The target was the ribosome maturation factor RimM from Campylobacter jejuni subsp. jejuni serotype O:2.

Target sequence: MSEKDFVQVAKLGKTVGLKGYVKLHNLSDFSSQFKKDATFFIKNTKEMLKIKHYNANNSTVLFENYEDIEKAKELTNLILFQSIEKSRQTCKLKKDEFFYFDILECEVFEEDKRLGKVVDILETGASYLFEIQSDEKWVEKKYPKIFFIPYLDKFVKNIDIEKRQIFCTQDAFLILENS

Starting minibinder sequence: MSKKAIVEFNVESEEFGPRTVEANAFETSDGAVYLYTKLKPEEADLALAFVEEVRELAESLGKPDNVLVNVARDKDGRIRVMILLDDFKLEDVQ

In silico complex, binder last:
């Protein structure tokens, strides 16, 4: 597998306590992937680490076979990688209906009006935001090149993964117009 | 057609002192107000003050749980503040 098929998801920090916990610095958009039995690759994708326990309250993690402080010190400053394929399978949006990579590049519509395409999904704590690259015709009319639609029923009616299309409510163009 | 306006909030920033934050506002079709402003990369404290002023307004109208706040930095580092006020009218923020 080439390095292009993997994404960095975390950097491991200092040991915490005597039982092998280390700090986990999340580099991904989705911290929910850090859970018991999840596996991640390290250096050159030849070695894997398996999570025994993840403590979301203080962002610490315990790996199988590293359950003592001296072994855990070997993990400090390592970068965790995950395959793009597995990241797509394990990263879910708030509604549990769609995976992150299934939403990227979806065309966005309000009725028959193409607003643009999804170029990123941001997690803000309150909701996911779809970052939309505006259709060229709106940019030519001096509307913003980029705008954000909150992933809420107030703005998003449905998502057709098979056609890679997102259909918004009548309020979505107002966001573009007033951004 | 939906009502819209540019609205101003007078806020007290701990770092910058008193400031006026200008936001674009519109009423959604289902009875909410959407507020949007874009602040400079160094103005995080102003973003916090703006959000707090909006939350205080919502509380004063008996609707403290009707506030949904999204804050994001764009690729240029500018702070985008987007606030949805459920069950509000535009006059409530003017």
């Amino acid at each position: 597998m080439s390095e292009k098929d993997f994404v960095q998801v975390a950097k491991l920090g200092k040991t915490v306590g005597l039982k092998g916990y280390v700090k986990l610095h999340n580099l991904s958009d989705f911290s929910s992937q850090f859970k018991k039995d999840a596996t991640f690759f390290i250096k050159n994708t030849k070695e894997m680490l398996k999570i025994k326990h993840y403590n979301a309250n203080n962002s610490t993690v315990l790996f199988e076979n590293y359950e003592d402080i001296e072994k855990a010190k070997e993990l400090t400053n390592l970068i965790l990688f995950q395959s793009i394929e597995k990241s797509r399978q394990t990263c879910k949006l708030k509604k549990d209906e769609f995976f992150y990579f299934d939403i990227l590049e979806c065309e966005v519509f309000e009725e028959d009006k193409r607003l643009g395409k999804v170029v990123d999904i941001l997690e803000t704590g309150a909701s996911y935001l779809f970052e939309i690259q505006s259709d060229e015709k709106w940019v030519e009319k001096k509307y913003p090149k980029i705008f954000f639609i909150p992933y809420l029923d107030k703005f998003v009616k449905n998502i057709d993964i098979e056609k890679r299309q997102i259909f918004c409510t009548q309020d979505a163009f107002l966001i573009l117009e007033n951004s | 057609m939906s009502k819209k306006a540019i609205v101003e909030f007078n806020v007290e920033s701990e770092e910058f002192g008193p400031r006026t934050v200008e936001a674009n506002a519109f009423e959604t079709s289902d009875g909410a107000v959407y507020l949007y402003t874009k602040l400079k990369p160094e103005e995080a404290d102003l973003a916090l003050a703006f959000v707090e002023e909006v939350r205080e307004l919502a509380e004063s109208l008996g609707k403290p749980d009707n506030v949904l706040v999204n804050v994001a930095r764009d690729k240029d580092g500018r702070i985008r503040v987007m606030i949805l006020l459920d069950d509000f009218k535009l006059e409530d923020v003017q």

All structures and the effects of each mutation were inferred from computational predictions, not measured.

## Round 1: Asp30 and Leu84

The predictions suggested that p.Asp30Asn + p.Leu84Glu might render the binder far less potent at binding RimM than the parent sequence. Both original side chains had rested against target Lys154, with binder Asp30 also forming a salt bridge to it. The variant could not be placed reliably, so its contacts were unknown. Disturbing the surroundings of that lysine was a plausible cause, though neither mutation could be blamed alone.

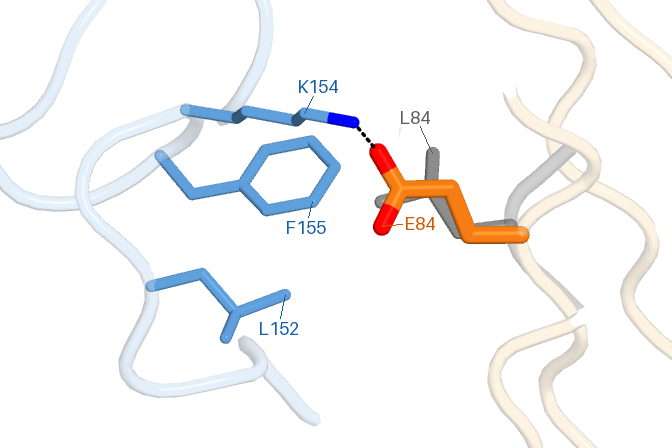
Binder p.Leu84Glu near target Leu152, Lys154 and Phe155, with the old side chain in gray, the new one in orange and target residues in blue. Each close-up shows one of several predicted models, with close polar atoms joined by dashes; the description keeps to bonds found in a majority of the models.

## Round 2: Phe26

Applied to this binder, p.Phe26Leu was predicted to be highly detrimental to binding. The phenylalanine, on strand 2, had lain against Leu174, Ile175 and Asn178 in a helical stretch of the target. With leucine, no dependable binding arrangement emerged. Since leucine is also hydrophobic, the size and flat face of the ring probably mattered.

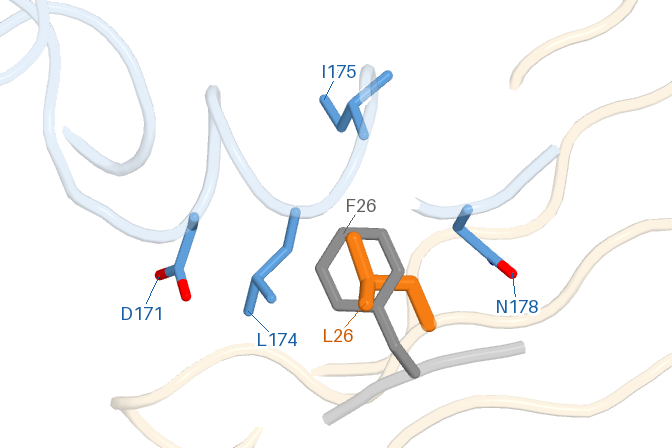
Binder p.Phe26Leu beside target Asp171, Leu174, Ile175 and Asn178.

## Round 3: Ala72

The model suggested that p.Ala72Val left affinity much higher than before. Alanine on strand 4 had only grazed target Leu122 and Leu129, whereas valine packed against target Leu122 and Phe148. Its extra methyl groups probably filled space over this hydrophobic patch. Elsewhere, binder Arg80 gained a hydrogen bond to the backbone of target Ile146, and binder Met82 lost contact with target Leu129. This variant became the parent sequence.

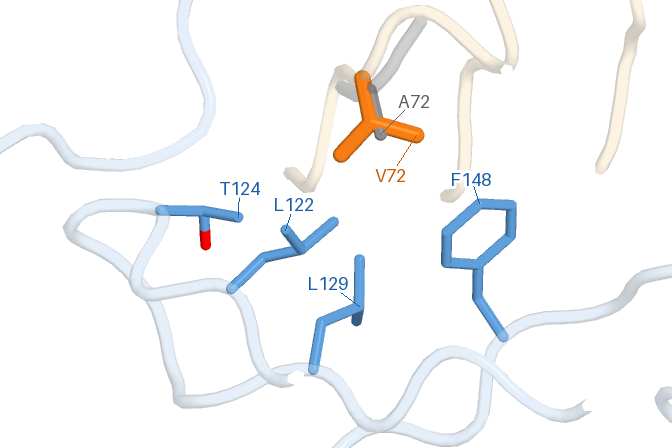
Binder p.Ala72Val among target Leu122, Thr124, Leu129 and Phe148, with the old binder laid onto the new pose.

## Round 4: Ser2 and Leu68

The p.Ser2Pro + p.Leu68Met variant's predicted engagement with the target remained about steady. Proline in the binder's opening loop settled against target Leu174, which serine had only brushed. On strand 4, methionine kept leucine's contacts with target Ala126 and Leu152, consistent with one aliphatic side chain standing in for another. Neither mutation was kept.

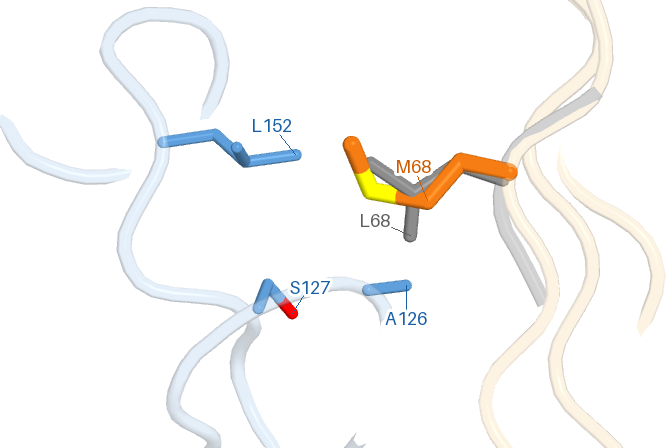
Binder p.Leu68Met beside target Ala126, Ser127 and Leu152.

## Round 5: Glu14 and Leu68

With p.Glu14Ser + p.Leu68Phe present, the binder's hold on the target was expected to loosen. Loop position 14 made no lasting target contact in either form. Binder Phe68 kept target Ala126 but lost Leu152, suggesting that a rigid ring fitted these loops poorly, although its effect was not isolated. Binder Val69 gained a backbone hydrogen bond with target Ala126, and binder Val72 reached target Thr124 and Leu129. However, binder Asn70 stopped packing against target Thr124, and binder Arg80 lost its hydrogen bond.

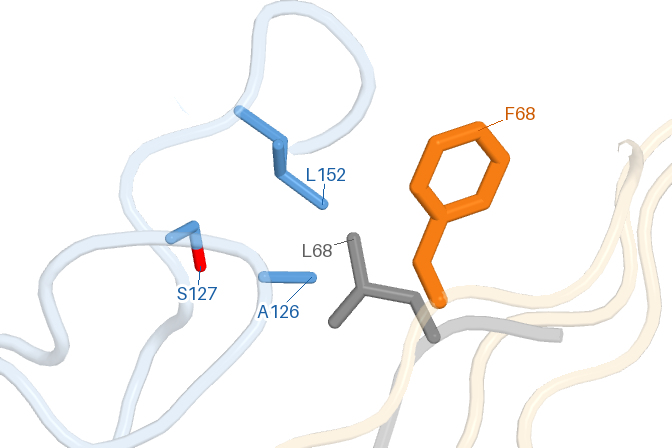
Binder p.Leu68Phe beside target Ala126, Ser127 and Leu152.

## Round 6: Lys4 and Leu84

As modelled, p.Lys4Gly + p.Leu84Asp rendered the binder less potent at binding than the parent sequence. Glycine on strand 1 removed the salt bridge to target Glu177. Aspartate on strand 5 traded leucine's packing against target Lys154 and Phe155 for a salt bridge to that lysine. Binder Thr28 likewise gained a hydrogen bond to the lysine while leaving target Phe155, and binder Ser29 parted from target Gln170. The new polar contacts apparently did not repay these losses.

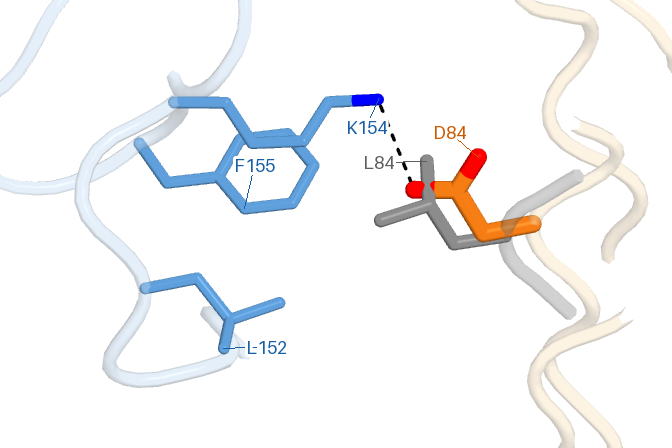
Binder p.Leu84Asp near target Leu152, Lys154 and Phe155.

## Round 7: Phe26 and Ser29

The pair p.Phe26Ser + p.Ser29Ile was predicted to be severely detrimental to binding. Binder Ser26 still touched target Leu174 and hydrogen-bonded to Asn178, but no longer reached Ile175. In the following binder loop, Ile29 kept the backbone hydrogen bond to target Asp171 but replaced serine's side-chain bonds to Gln170 and Asp171 with simple packing. Binder Tyr34 also lost target Phe155. Removing the ring, the hydroxyl or both could have caused the decline.

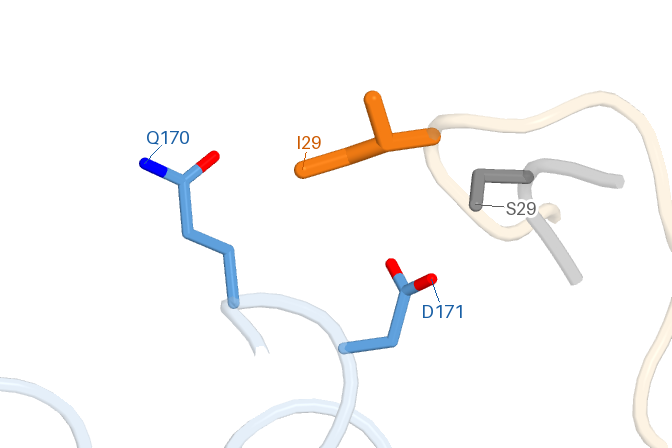
Binder p.Ser29Ile beside target Gln170 and Asp171.

## Round 8: Met82

The model suggested that p.Met82Ala left affinity far lower than before. Methionine had extended from strand 5 to target Phe148, while alanine made no persistent contact. This single mutation implied that the position needed enough nonpolar reach to cover the target's aromatic ring.

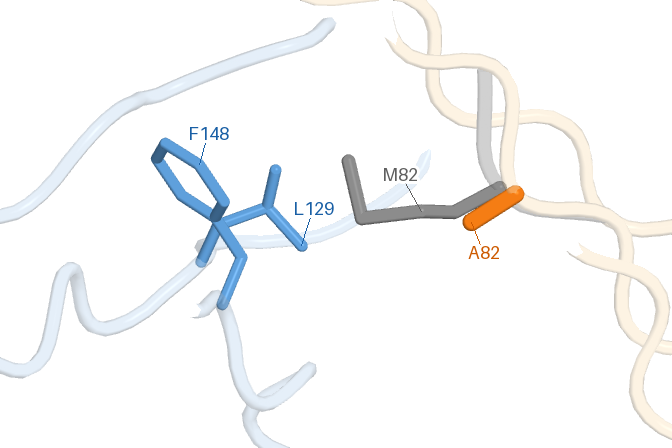
Binder p.Met82Ala near target Leu129 and Phe148.

## Round 9: Tyr36 and Arg80

The p.Tyr36His + p.Arg80His variant's computed engagement with the target intensified, and it became the parent sequence. Binder His36 on strand 3 met target Ser179, as tyrosine had. Binder His80 on strand 5 stayed against target Phe148 but lacked arginine's hydrogen bond to the Ile146 backbone. Binder Ser29 also lost its hydrogen bond to target Gln170. These contacts did not explain the gain, and neither histidine could be credited separately.

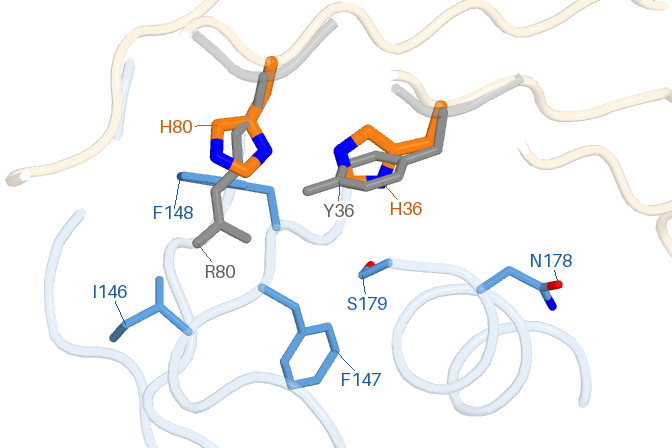
Binder p.Tyr36His + p.Arg80His with target Ile146, Phe147, Phe148, Asn178 and Ser179.

## Round 10: Asp30 and Tyr34

Once p.Asp30Lys + p.Tyr34Met was introduced, the binder's hold was predicted to loosen. Reversing the charge at loop position 30 removed the salt bridge and packing with target Lys154. On strand 3, tyrosine had spanned target Pro150, Phe155 and Ile175, of which methionine retained only Phe155. Either loss may have outweighed the new hydrogen bond from binder His36 to target Ser179 and the added packing of binder Met82 and Leu84 against target Pro150 and Phe155, respectively.

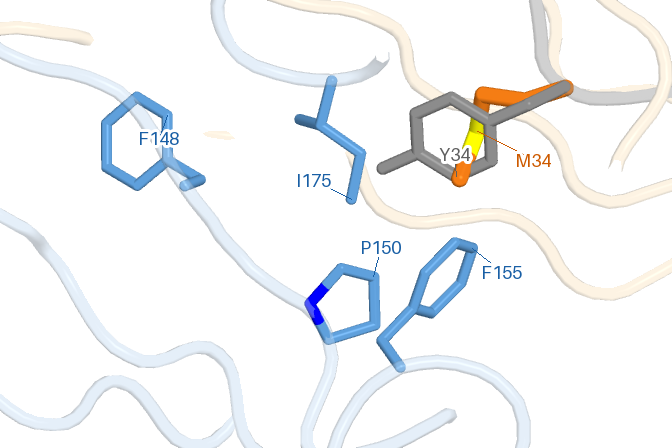
Binder p.Tyr34Met among target Phe148, Pro150, Phe155 and Ile175.

## Round 11: Lys4 and His36

The calculation indicated that p.Lys4His + p.His36Ala might make the binder less potent at binding than the parent sequence. Histidine, shorter than lysine and usually uncharged, gave up the salt bridge to target Glu177, and alanine fell short of target Ser179. Both merely skimmed target Asn178. Binder Ser29 regained its hydrogen bond to target Gln170, while binder Ala32 left target Lys154. As in round 6, losing binder Lys4 accompanied a decline without being isolated as its cause.

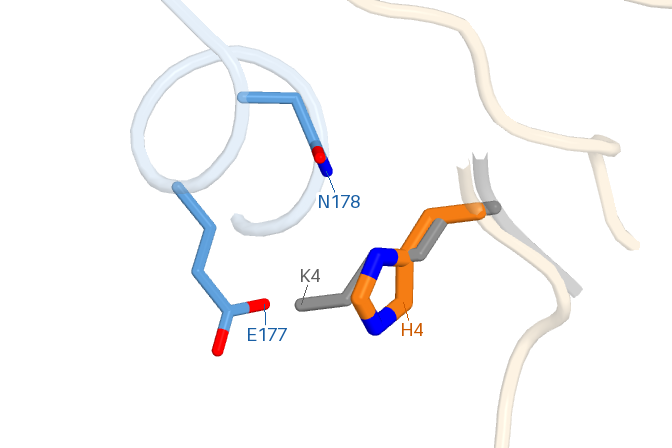
Binder p.Lys4His near target Glu177 and Asn178.

## Round 12: Pro18 and Leu68

In this binder, p.Pro18Lys + p.Leu68Met was predicted to be roughly neutral for binding. Position 18 on strand 2 had no stable target contact before or after. Binder Met68 retained target Leu152 and exchanged Ala126 for Ser127, apparently an even trade. The parent sequence was retained.

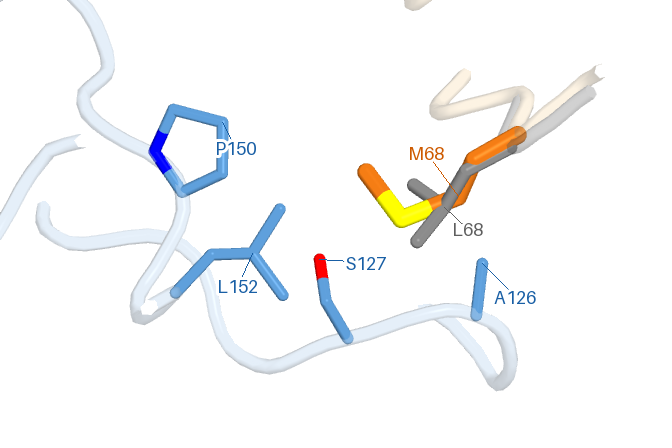
Binder p.Leu68Met near target Ala126, Ser127, Pro150 and Leu152.

## Round 13: Glu56

The model suggested that p.Glu56Arg left affinity about where it was. Neither side chain at this position in the binder's first helix engaged the target, which probably explained why a charge reversal mattered so little. The mutation was not carried forward.

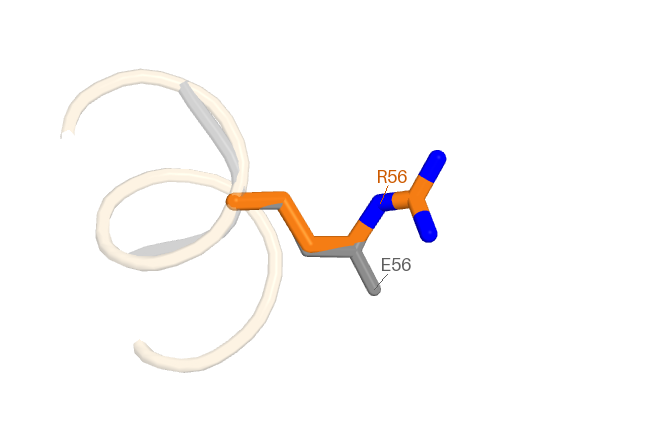
Binder p.Glu56Arg, with no target residue close enough to be drawn.

## Round 14: Phe26 and His36

The p.Phe26Leu + p.His36Phe variant's predicted engagement faded sharply. Binder Leu26 held only target Leu174, losing Ile175 and Asn178, while binder Phe36 met target Asn178 instead of Ser179. Among other shifts, binder Lys4 lost its salt bridge and binder Ser29 its packing against target Gln170, although binder Leu84 gained target Phe155. Round 2 made the leucine substitution the likelier culprit, leaving the effect of binder Phe36 uncertain.

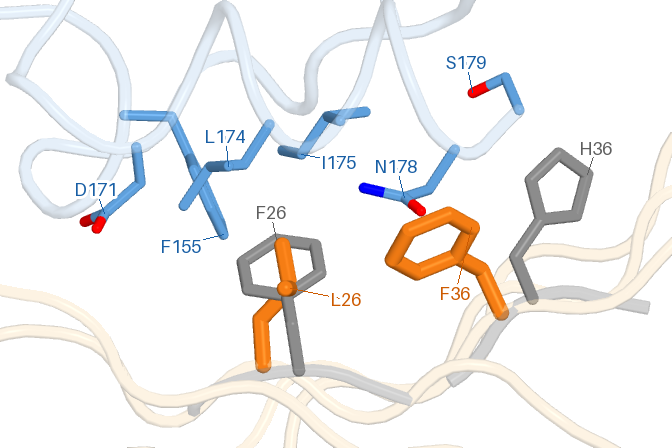
Binder p.Phe26Leu + p.His36Phe with target Phe155, Asp171, Leu174, Ile175, Asn178 and Ser179.

## Round 15: Glu8 and Leu68

With p.Glu8Pro + p.Leu68Met in place, the binder's grip was expected to stay about the same. Position 8 on strand 1 remained off the interface, and proline showed no clear net cost despite its tendency to disrupt strands. Binder Met68 added target Ser127 to Ala126 and Leu152, while binder Ala32 lost target Lys154. The parent sequence stood.

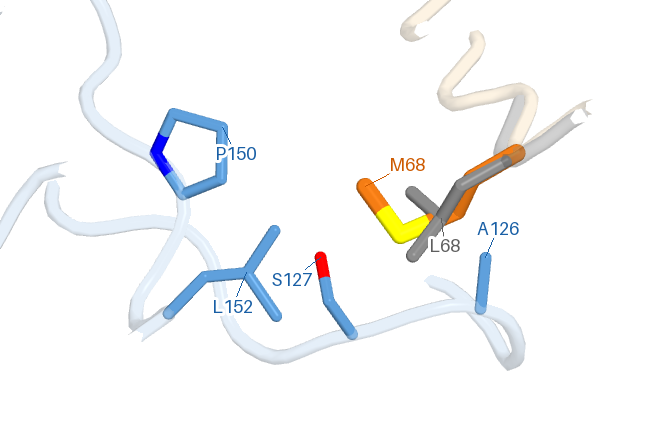
Binder p.Leu68Met alongside target Ala126, Ser127, Pro150 and Leu152.

## Round 16: Leu68 and Lys89

According to the prediction, p.Leu68Met + p.Lys89Thr left the binder about as potent at binding as the parent sequence. Methionine again kept target Leu152 and swapped Ala126 for Ser127, and binder loop position 89 formed no regular target contact with either side chain. Neither mutation was adopted.

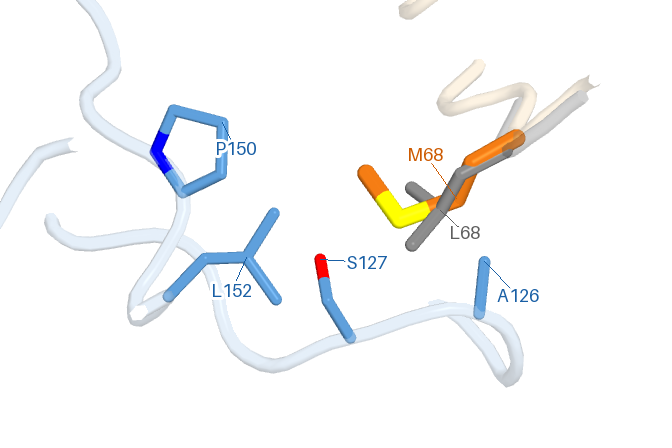
Binder p.Leu68Met with target Ala126, Ser127, Pro150 and Leu152.

## What the predictions favored

The best design carried p.Tyr36His + p.Ala72Val + p.Arg80His. It had a confidently modelled interface and was predicted to bind far better than the starting design.

Final sequence: MSKKAIVEFNVESEEFGPRTVEANAFETSDGAVYLHTKLKPEEADLALAFVEEVRELAESLGKPDNVLVNVVRDKDGRIHVMILLDDFKLEDVQ

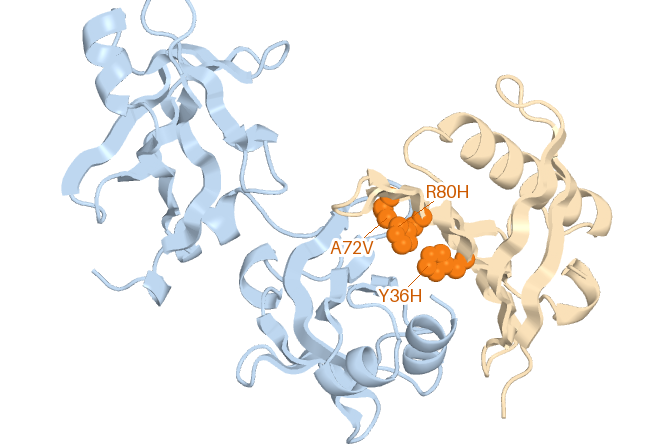
The final complex, with the target in pale blue, the binder in pale orange and the side chains changed by p.Tyr36His + p.Ala72Val + p.Arg80His as orange spheres.

The predictions favored hydrophobic cover of two target surfaces. The strand patch of Leu122, Leu129 and Phe148 preferred valine over alanine at binder position 72 and the long nonpolar chain of binder Met82. The helical surface around target Leu174 and Ile175 preferred the ring of binder Phe26. Single mutations supported all three choices.

Evidence from paired mutations was less direct. On the binder, it favored aromatic Tyr34, histidines at 36 and 80 together, positive Lys4 facing target Glu177, and the Ser29 hydroxyl facing target Asp171. Target Lys154 appeared best served by acidic Asp30 and nonpolar Leu84 from the binder. Binder Asn24, Asn70 and Asp86 supplied further polar contacts but were never varied. Position 68 accepted leucine or methionine.

The predictions argued most strongly against shrinking binder Phe26 or Met82. More tentatively, they disfavored an acid at position 84, phenylalanine at 68, and removing the charges at 4 and 30.